Designing an antibody Fv against Bacillus subtilis YdbC

An aspartate on a helical stretch of YdbC, an uncharacterized protein from Bacillus subtilis, stands out in this site: in the starting antibody Fv, tyrosine and arginine side chains of CDR-H3 gather around it. Its neighbors include several more acidic residues.

Target sequence: MLIKKMICEVDAANAEAFAKAQSQWEALSHISGFIKQAGGWRKTIDEPLTAEIISVWENREAYDHFMENEHDSIYEENDQKAVILSIEVTVYEEDKPFVHDLLHNPDIRYEPNWTVLKA

Starting Fv: VH: QVQLVQSGAEVKKPGSSVKVSCKASGYNVTEYSINWVRQAPGQGLEYLGIIVPEDGETNYNEKFKGRVTITADKSTSTAYMELSSLRSEDTAVYYCARSYYREGYRTYSLGVWGQGTMVTVSS VL: DVVMTQSPLSLPVTLGQPASISCRSSQSLLGSNGYSYLYWFQQRPGQSPRRLIYQVSYRDSGVPDRFSGSGSGTDFTLKISRVEAEDVGVYYCMQSREGPVTFGQGTKLEIK

Predicted structure:
């Protein structure tokens, strides 16, 4: 499986706007090869706030096709870029048995509205 | 809400050069390439070239051979296009646009565009 | 270079009527993966280009369903089923099958 891990730094004043924008990824549920996405806030009092998002794809080819053709229009529509101070992205392969732990990190306060499942 | 913000308009004399900047925000630049496209007043779109900011690799349209230089500074998430030996025919709006990239998989999807930078070349 | 030829170059249309724009490439745009690398862009007056259609027939998110793309090989068509005032602008086809990227000449859509 292919894992995309996104780490976003966000000013506390913009946390509600970021969460609203992050909840608008439902279009992913119909994308070929998408499996699931989940995320939340790191359990810390430090500023800026840190959001972590994991998206899971069947393989590299499905992820590439999505990023090439479909990502930008979805991202542009949700205004997410306006509230992100910085973003770090890591993309890697992972065996199916270990994916559960990536999506159940005890250091993350998960946001249910950020969860997207394959339709 | 442009994710690619370009530098302001420029007025240049023939024979000089211009350097236009394109600052990316709200995404990880390691997954993207930056393309440059221009449009002369009342005319169509013309492709200039591409840079991969992660490693600095470039590819240019041969039409601009020796006059265009595209660079990037990944610490500031900014790409630059420099056009030298300017002529009146180089008067145009210059756009940056991004495409998805990873090693071994280069695309030209042009999914996000900057606002454009007007460059006027007149004596 | 791959030559992209659009027709018509000027397209006056009555509001609510259909519009059709042709794009022909000098060589096949079909990739080994079965996709054709043909794209449609819209440029409204005073704005940057905006992608409407990728890979012949796939609408970008937020593009109205009155826009549709079709075609294969070297012959492609953009259709607008009912033209609205907001559709005024210039439409470009683009290919990325062979370097360098090339665009059609543009089709200026106007309300008559």
């Amino acid at each position: 499986m292919l894992i995309k891990k996104m780490i976003c730094e966000v000013d506390a004043a913009n946390a509600e706007a970021f969460a609203k924008a992050q909840s608008q990824w439902e279009a992913l549920s119909h994308i070929s090869g998408f499996i699931k996405q989940a995320g939340g806030w790191r359990k810390t009092i430090d500023e800026p706030l840190t959001a972590e998002i994991i998206s899971v794809w069947e393989n590299r080819e499905a992820y590439d096709h999505f990023m090439e053709n479909e990502h930008d229009s979805i991202y542009e529509e949700n205004d997410q870029k306006a509230v992100i101070l910085s973003i770090e992205v890591t993309v890697y392969e992972e065996d199916k048995p270990f994916v559960h732990d990536l999506l159940h990190n005890p250091d993350i306060r998960y946001e249910p509205n950020w969860t997207v499942l394959k339709a | 809400q442009v994710q690619l913000v370009q530098s302001g308009a420029e007025v240049k004399k023939p024979g000089s050069s211009v350097k236009v900047s394109c600052k990316a925000s709200g995404y990880n630049v390691t997954e993207y390439s930056i393309n440059w496209v221009r449009q002369a007043p009342g005319q169509g779109l013309e492709y200039l070239g591409i840079i991969v900011p992660e490693d600095g690799e470039t590819n240019y349209n041969e039409k601009f051979k020796g006059r265009v230089t595209i660079t990037a500074d990944k610490s500031t998430s900014t790409a630059y296009m420099e056009l030298s030996s300017l002529r009146s025919e180089d008067t145009a709006v210059y756009y940056c646009a991004r495409s998805y990239y990873r090693e071994g998989y280069r695309t030209y999807s042009l999914g996000v565009w900057g606002q454009g930078t007007m460059v006027t070349v007149s004596s | 270079d791959v030559v992209m030829t659009q027709s018509p170059l000027s397209l006056p249309v009555t509001l609510g009527q259909p519009a059709s724009i042709s794009c022909r490439s000098s060589q096949s745009l079909l990739g080994s993966n079965g996709y054709s690398y043909l794209y449609w862009f819209q440029q409204r007056p005073g704005q940057s280009p905006r992608r409407l259609i990728y890979q012949v027939s796939y609408r970008d998110s937020g593009v109205p369903d009155r826009f549709s793309g079709s075609g294969s090989g070297t012959d492609f068509t953009l259709k607008i089923s009912r033209v609205e005032a907001e559709d005024v602008g210039v439409y470009y086809c683009m290919q990325s099958r062979e370097g360098p990227v090339t665009f059609g000449q543009g089709t200026k859509l106007e309300i008559k």

All structures and binding changes here come from computation on predicted interfaces, and none is measured. Numbering runs sequentially along each chain. Binder residues are marked VH or VL, and unmarked residues belong to the target.

The aspartate is Asp64, and the acidic surface continues through Glu68, Glu70, Asp72, Glu76 and Glu77. VH CDR-H3 lies along it, VL touches residues from His65 to Glu77, and VH CDR-H1 reaches the strand residues Lys4 and Val89. Each mutant is made from, and compared with, the best design so far, called the working design.

1. Does VH N28D/R102Y bind more tightly or more loosely than the starting design? Far more loosely, by prediction. Before the edits, VH Asn28 rests on Val89 and VH Arg102 forms a salt bridge with Asp64. The mutant has no reliable placement, so its contacts are unknown. Adding an acid while removing a positive charge plausibly suits this acidic site poorly.

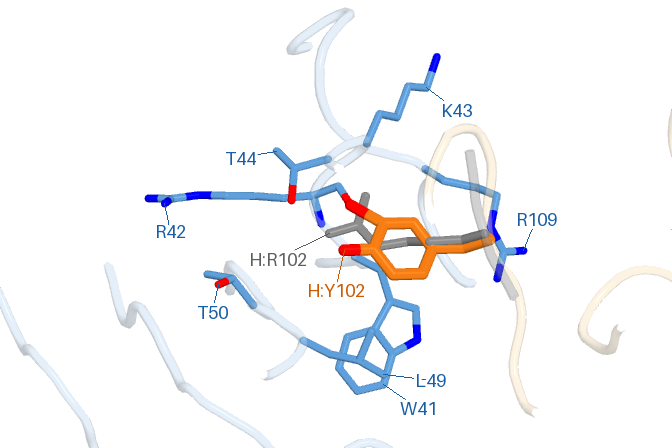
VH R102Y near target Trp41, Arg42 and Lys43, with the old binder laid onto the new pose, the old side chain gray, the new one orange and target residues blue. Each close-up shows one of several predicted models, with close polar atoms joined by dashes; only those that persist from model to model count as bonds in the text.

2. Is VH Y100R with VL Y35N likely to gain or lose affinity? It is predicted to lose a great deal. VH Tyr100 in CDR-H3 hydrogen-bonds to Asp64 and lies against Asp64, Met67 and Glu68, while VL Tyr35 in CDR-L1 touches His65. The mutant cannot be placed with confidence, suggesting that a complementary charge does not make up for the two rings.

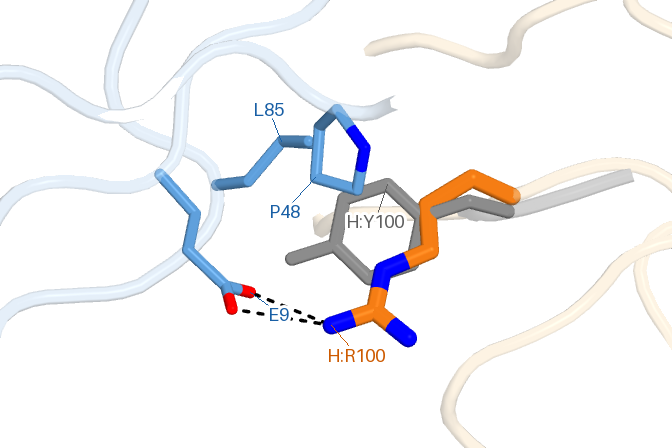
VH Y100R with target Glu9, Pro48 and Leu85, the old binder overlaid on the new pose.

3. What verdict would you give VH G26F/N28I/Y105N with VL D60F? Very unfavorable; predicted binding falls sharply. In the working design, the VH Gly26 backbone bonds to Tyr75, VH Asn28 meets Val89, and VL Asp60 meets Ser73. VH Tyr105 covers Asp64 and hydrogen-bonds to Glu68, a span asparagine may be too short to match. With no trustworthy new pose, the blame cannot be divided.

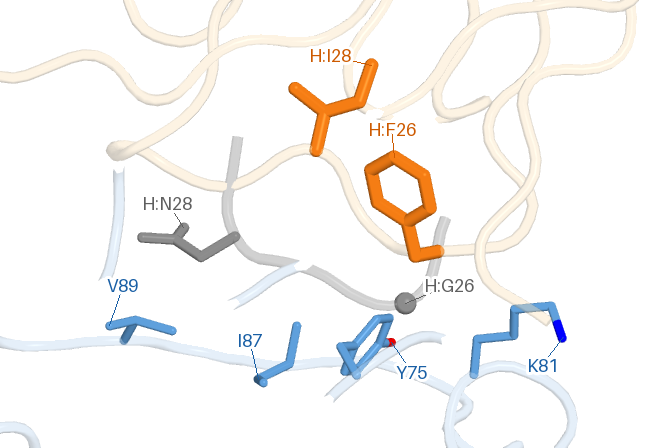
VH G26F/N28I with target Tyr75, Lys81, Ile87 and Val89.

4. Does VH G111Y with VL V56A bind more tightly or more loosely? More tightly in the model, and it becomes the working design. VH Gly111 in CDR-H3 only grazes Asp72, whereas tyrosine lies against Asp72 and Ser73 and hydrogen-bonds to Glu76. Elsewhere, VH Ser109 gains a bond to Asn69, while CDR-H1 gives up contacts with Tyr63, Tyr75 and Val89. VL position 56 has no lasting contact in either form, so the ring filling vacant space is the likelier cause, though it is not tested alone.

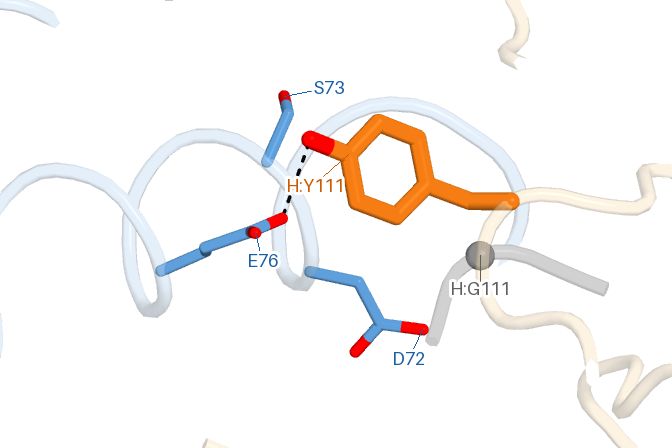
VH G111Y with target Asp72, Ser73 and Glu76.

5. Should VH G26L/E103P gain or lose affinity? A gain is predicted, and both edits are carried forward. VH Gly26 brushes Lys81, but leucine makes no consistent contact, nor does either residue at VH position 103. VL Ser61 gains a hydrogen bond to Glu77, while some VL packing on His65 and Ile74 disappears. The contacts explain little; removing a negative charge or stiffening CDR-H3 with proline might help.

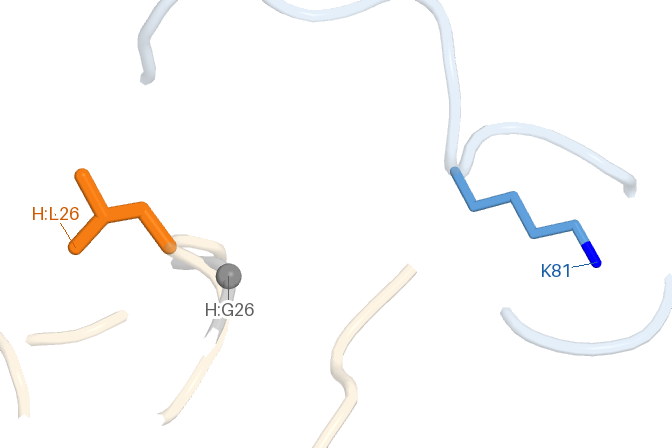
VH G26L with target Lys81.

6. How would you judge VH R98K/Y105H with VL Y39N/Y54L? Unfavorably; computed binding drops a long way. VH Arg98 pairs with Asp72, VH Tyr105 bonds to Glu68, and VL Tyr39 skims Glu68 and Asn69. The framework residue VL Tyr54 lies on Asn69 and Glu70, giving the latter a hydrogen bond that a leucine side chain cannot supply. No dependable pose emerges, perhaps because several bonds to acids are disturbed together.

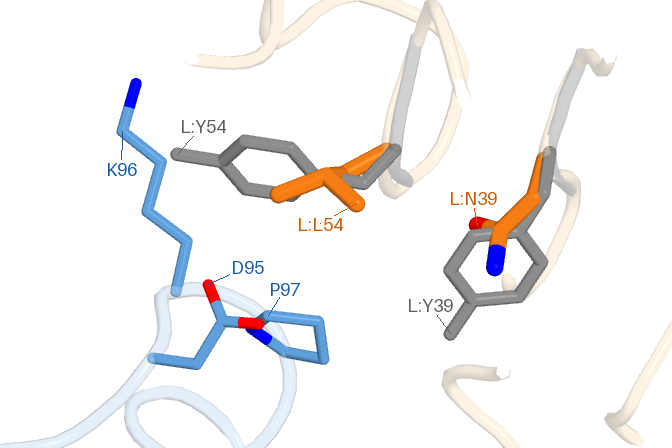
VL Y39N/Y54L with target Asp95, Lys96 and Pro97, the old binder overlaid on the new pose.

7. Would VH Y105R/V112H hold the target more tightly or more loosely? Much more loosely, the model predicts. These CDR-H3 edits replace the tyrosine across Asp64 and Glu68 and the valine against Asp72, and the new arrangement is uncertain. Arginine offers opposite charge to the acids, so the loss hints that shape matters too.

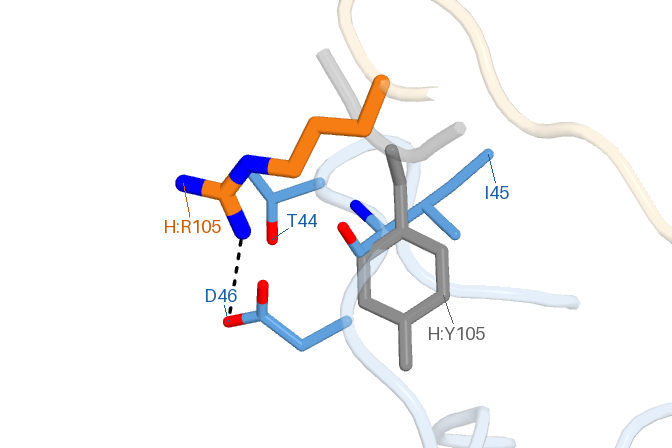
VH Y105R with target Thr44, Ile45 and Asp46, the old binder overlaid on the new pose.

8. Is affinity likely to rise or fall with VH P53F/R106F and VL R97L/G99F? It is predicted to rise slightly, and all four edits join the working design. None of these positions, in CDR-H2, CDR-H3 and CDR-L3, touches the target steadily before or after. VH Tyr27 gains packing against Lys81 and Ile84, so the small benefit may come indirectly from how the loops settle.

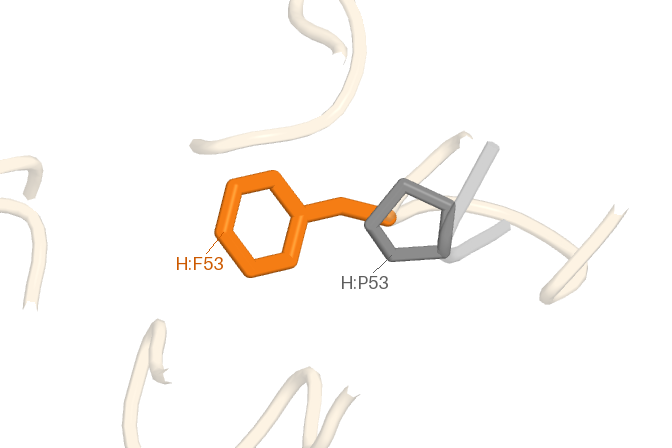
VH P53F, with no target residue close enough to draw.

9. What is your verdict on VH L26G/T30I/Y100P/R102Y? Strongly unfavorable; modelled binding goes far down. VH Leu26 and VH Thr30 contribute little direct contact, but VH Tyr100 and VH Arg102 both grip Asp64. Proline removes the aromatic ring and constrains the backbone, while tyrosine removes the charge. These are the likelier causes, although the mutant's pose is too doubtful to confirm it.

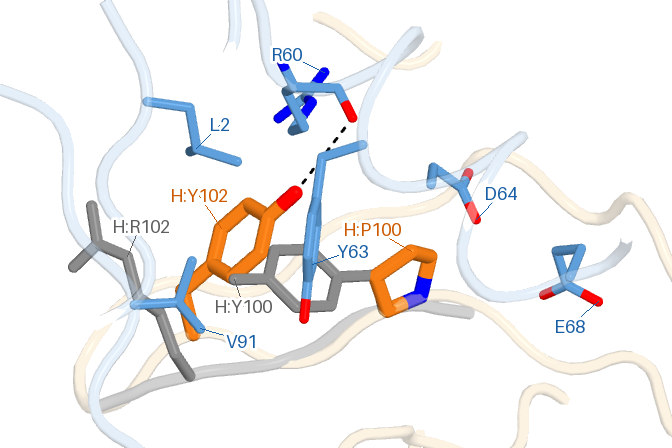
VH Y100P/R102Y with target Arg60, Tyr63, Asp64 and Glu68, the old binder overlaid on the new pose.

10. Does VH T30I/R102Y/P103E/T107S tighten or loosen binding? It loosens predicted binding greatly. VH Tyr102 still lies against Arg60 and Asp64 but cannot form the salt bridge. VH Ser107 keeps threonine's contact with Glu68 and adds a hydrogen bond, while VH positions 30 and 103 still make no steady contact. VH Tyr27 loses its packing on Lys81 and Ile84. The lost ion pair and restored acid may outweigh the new bond.

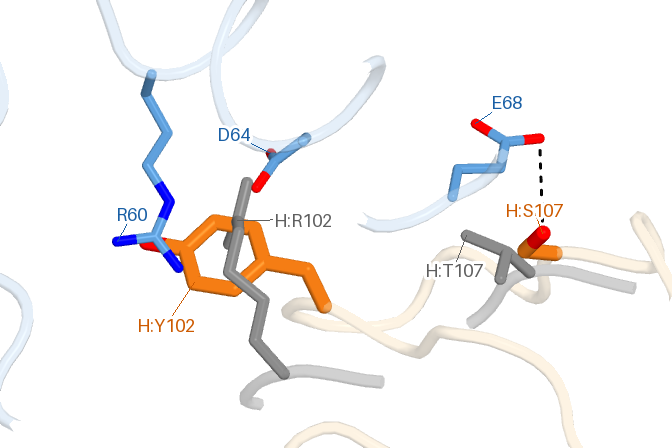
VH R102Y/T107S with target Arg60, Asp64 and Glu68.

11. Would you expect VH L26G/Y105T/T107S/Y111G to gain or lose affinity? A large loss is computed. Every edit shrinks a side chain: VH Leu26 near Lys81, VH Tyr105 on Asp64 and Glu68, VH Thr107 on Glu68, and VH Tyr111 on Asp72 and Ser73. The mutant finds no convincing position, plausibly because CDR-H3 has too little surface left to cover the helical face.

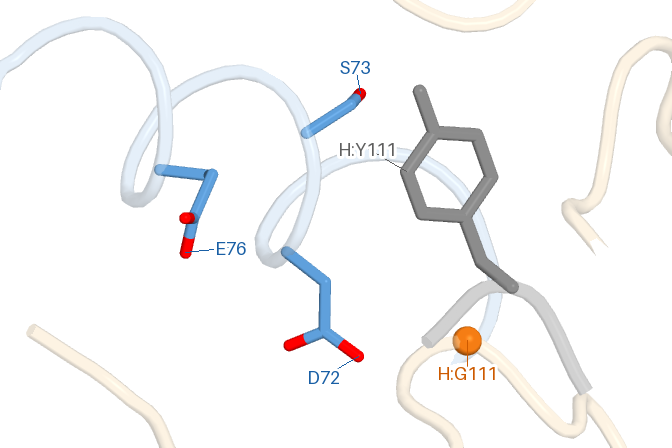
VH Y111G with target Asp72, Ser73 and Glu76.

12. How would you rate VH E31V/R102Q? Poorly; predicted binding is far weaker. VH Glu31 in CDR-H1 forms a salt bridge with Lys4 and a hydrogen bond with Tyr63, and valine keeps neither. VH Gln102 still reaches Asp64, but through a neutral hydrogen bond. Each edit removes an ion pair, so either or both could account for the drop.

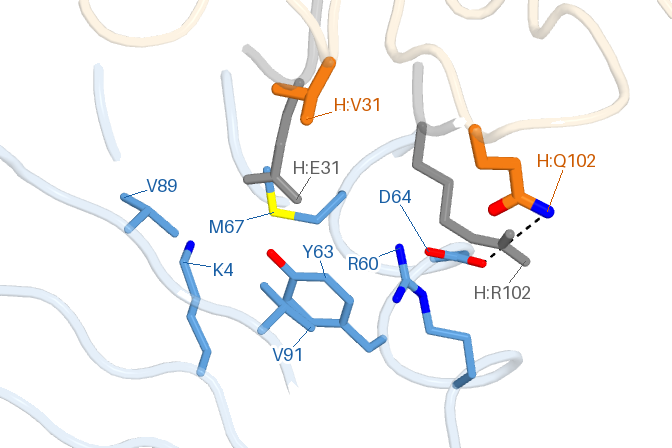
VH E31V/R102Q with target Lys4, Arg60, Tyr63 and Asp64.

13. Does VH Y100F/Y111L bind more tightly or more loosely than the working design? Far more loosely, as modelled. Phenylalanine retains the ring of VH Tyr100 but lacks the hydroxyl for bonding to Asp64, and leucine replaces the ring over Asp72 and Ser73. The new contacts cannot be established. Purely hydrophobic side chains may be poor partners for these polar groups.

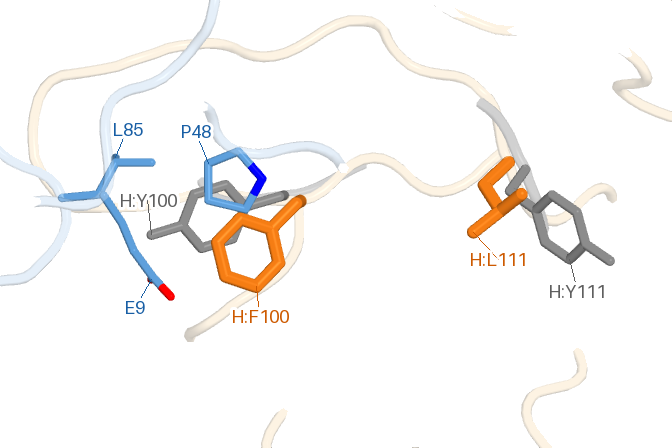
VH Y100F/Y111L with target Glu9, Pro48 and Leu85, the old binder overlaid on the new pose.

14. Is VH Y111R with VL Y54L likely to gain or lose affinity? It is expected to lose heavily. The edits remove the tyrosine beside Asp72 and Ser73 and the one beside Asn69 and Glu70, leaving no well-defined complex. Arginine may fit less well than a flat ring, but VL Y54L also appears in mutant 6 and could be responsible.

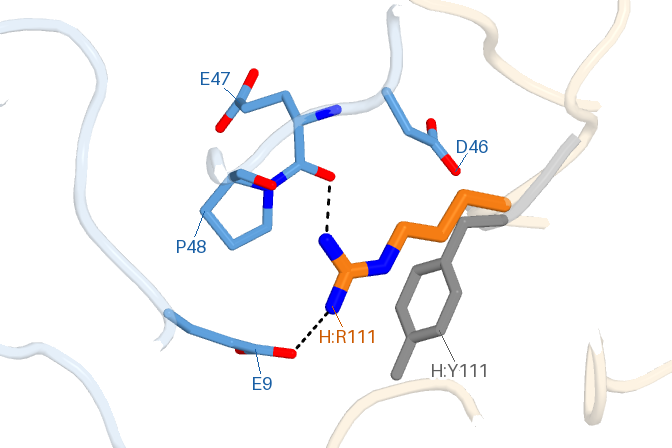
VH Y111R with target Glu9, Asp46, Glu47 and Pro48, the old binder overlaid on the new pose.

15. What verdict fits VH R102Y/Y108G? An unfavorable one; computed binding falls steeply. VH Arg102 again gives up the charge that pairs with Asp64. VH Tyr108 has no regular target contact, though glycine there might make CDR-H3 too flexible. The mutant's placement is too uncertain to show what replaces the old contacts.

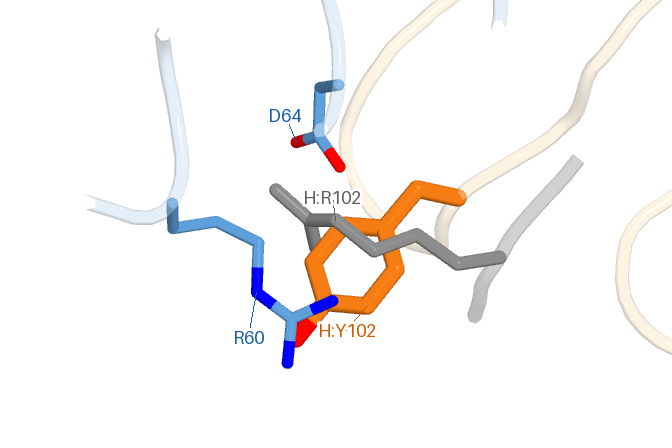
VH R102Y with target Arg60 and Asp64.

16. Would VH Y27V/N28E bind more tightly or more loosely? Neither; it is predicted to bind about as well, and the working design stays. VH Tyr27 bonds to the Lys81 backbone and touches Lys81, Ile84 and Ile87, whereas valine meets Leu85 and Ser86. VH position 28 shifts from Val89 to Ile87. VH Arg98 gains a salt bridge to Glu76 as VL Ser61 loses its bond to Glu77. This part of CDR-H1 seems able to trade contacts at little cost.

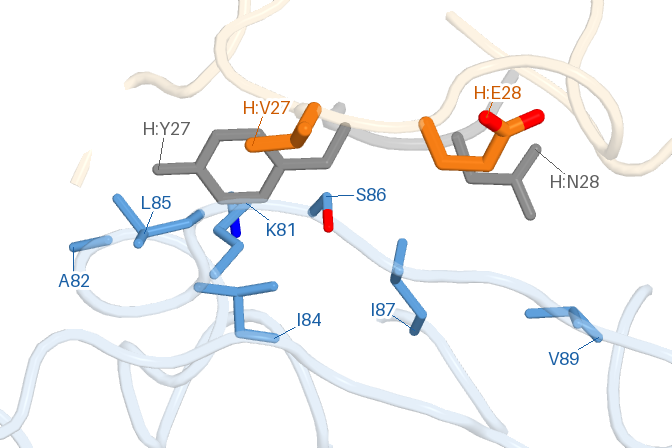
VH Y27V/N28E with target Lys81, Ile84, Leu85, Ser86, Ile87 and Val89.

17. Should affinity rise or fall with VH L26G/R102Y? The prediction is a large fall. Glycine loses leucine's faint touch on Lys81, and VH Gln3 and VH Tyr27 lose contacts there too. VH Tyr102 lies on Asp64 and hydrogen-bonds to it, without arginine's like charge near Arg60. That relief apparently does not repay the lost salt bridge, although the edit at VH position 26 may share the blame.

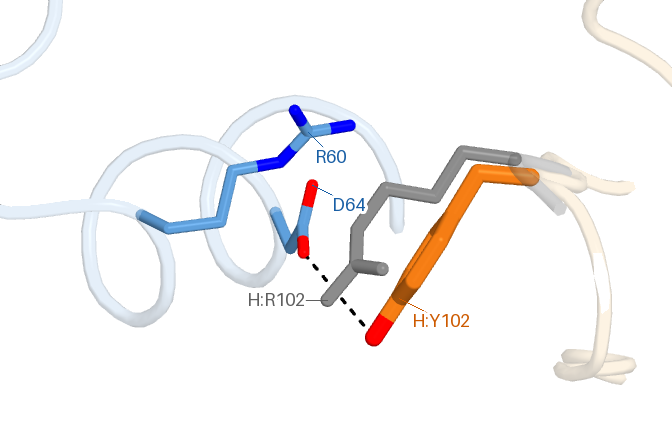
VH R102Y with target Arg60 and Asp64.

18. How would you judge VH R102N with VL Y39H? Unfavorably; modelled binding is much weaker. Asparagine touches Asp64 with a hydrogen bond in place of the salt bridge, and histidine loses the marginal contact of VL Tyr39 with Glu68 and Asn69. VH Tyr27 again loses its packing on Lys81 and Ile84. As with glutamine and tyrosine, a neutral partner for Asp64 seems insufficient at VH position 102.

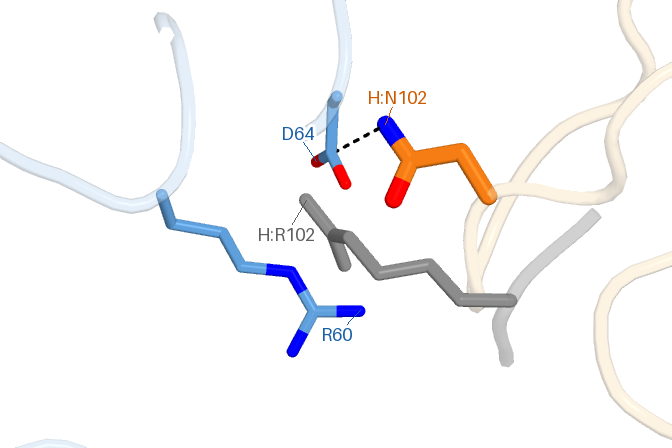
VH R102N with target Arg60 and Asp64.

19. Does VH Y100W/S109Y tighten or loosen binding? It loosens it greatly, according to the model. VH Tyr100 fits against Asp64, Met67 and Glu68, and the small VH Ser109 also rests on Glu68. Enlarging both may crowd that patch, and tryptophan lacks the tyrosine hydroxyl, but there is no credible new pose to check this against.

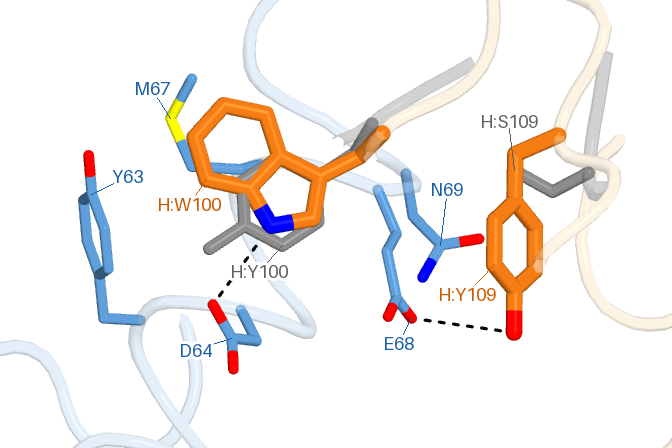
VH Y100W/S109Y with target Asp64, Met67, Glu68 and Asn69.

The best design overall is mutant 8, which includes the edits of mutants 4 and 5. It carries VH G26L/P53F/E103P/R106F/G111Y and VL V56A/R97L/G99F. Its predicted binding is far better than the starting design's, and its interface is modelled with moderate confidence.

Final Fv: VH: QVQLVQSGAEVKKPGSSVKVSCKASLYNVTEYSINWVRQAPGQGLEYLGIIVFEDGETNYNEKFKGRVTITADKSTSTAYMELSSLRSEDTAVYYCARSYYRPGYFTYSLYVWGQGTMVTVSS VL: DVVMTQSPLSLPVTLGQPASISCRSSQSLLGSNGYSYLYWFQQRPGQSPRRLIYQASYRDSGVPDRFSGSGSGTDFTLKISRVEAEDVGVYYCMQSLEFPVTFGQGTKLEIK

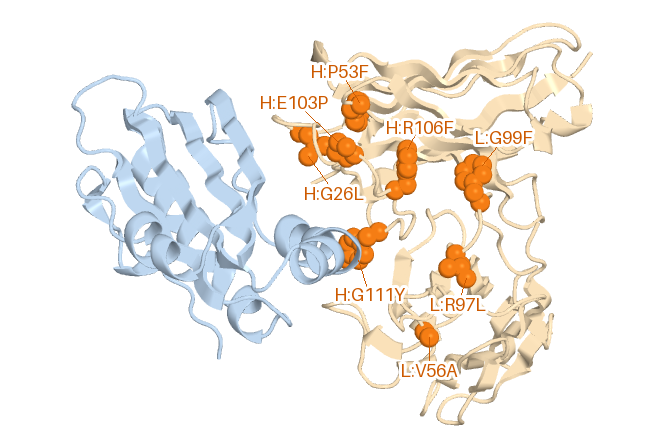
The whole final complex, with the target pale blue, the binder pale orange and side chains that differ from the start as orange spheres.

The predictions favor a CDR-H3 that meets the acidic helical surface with well-placed arginines and tyrosines. VH Arg102 pairs with Asp64 and VH Arg98 with Asp72. VH Tyr100 and VH Tyr105 supply rings and hydrogen bonds around Asp64 and Glu68, and VH Tyr111 extends the coverage to Asp72 and Ser73. The compact VH Thr107, VH Ser109 and VH Val112 fit alongside. On the flanks, the favored design keeps an acid at VH position 31 for Lys4 and a tyrosine at VL position 54 for Asn69 and Glu70.

The room for change appears to lie at VH positions 26 to 28 and at loop positions with little or no target contact. The predictions disfavor mutants that neutralize VH Arg102, replace the contacting CDR-H3 tyrosines, even with arginine or another aromatic residue, or add bulk beside Glu68. Because every mutant combines edits, these preferences are inferences, best supported at VH positions 100, 102 and 105, where varied replacements repeatedly accompany large predicted losses.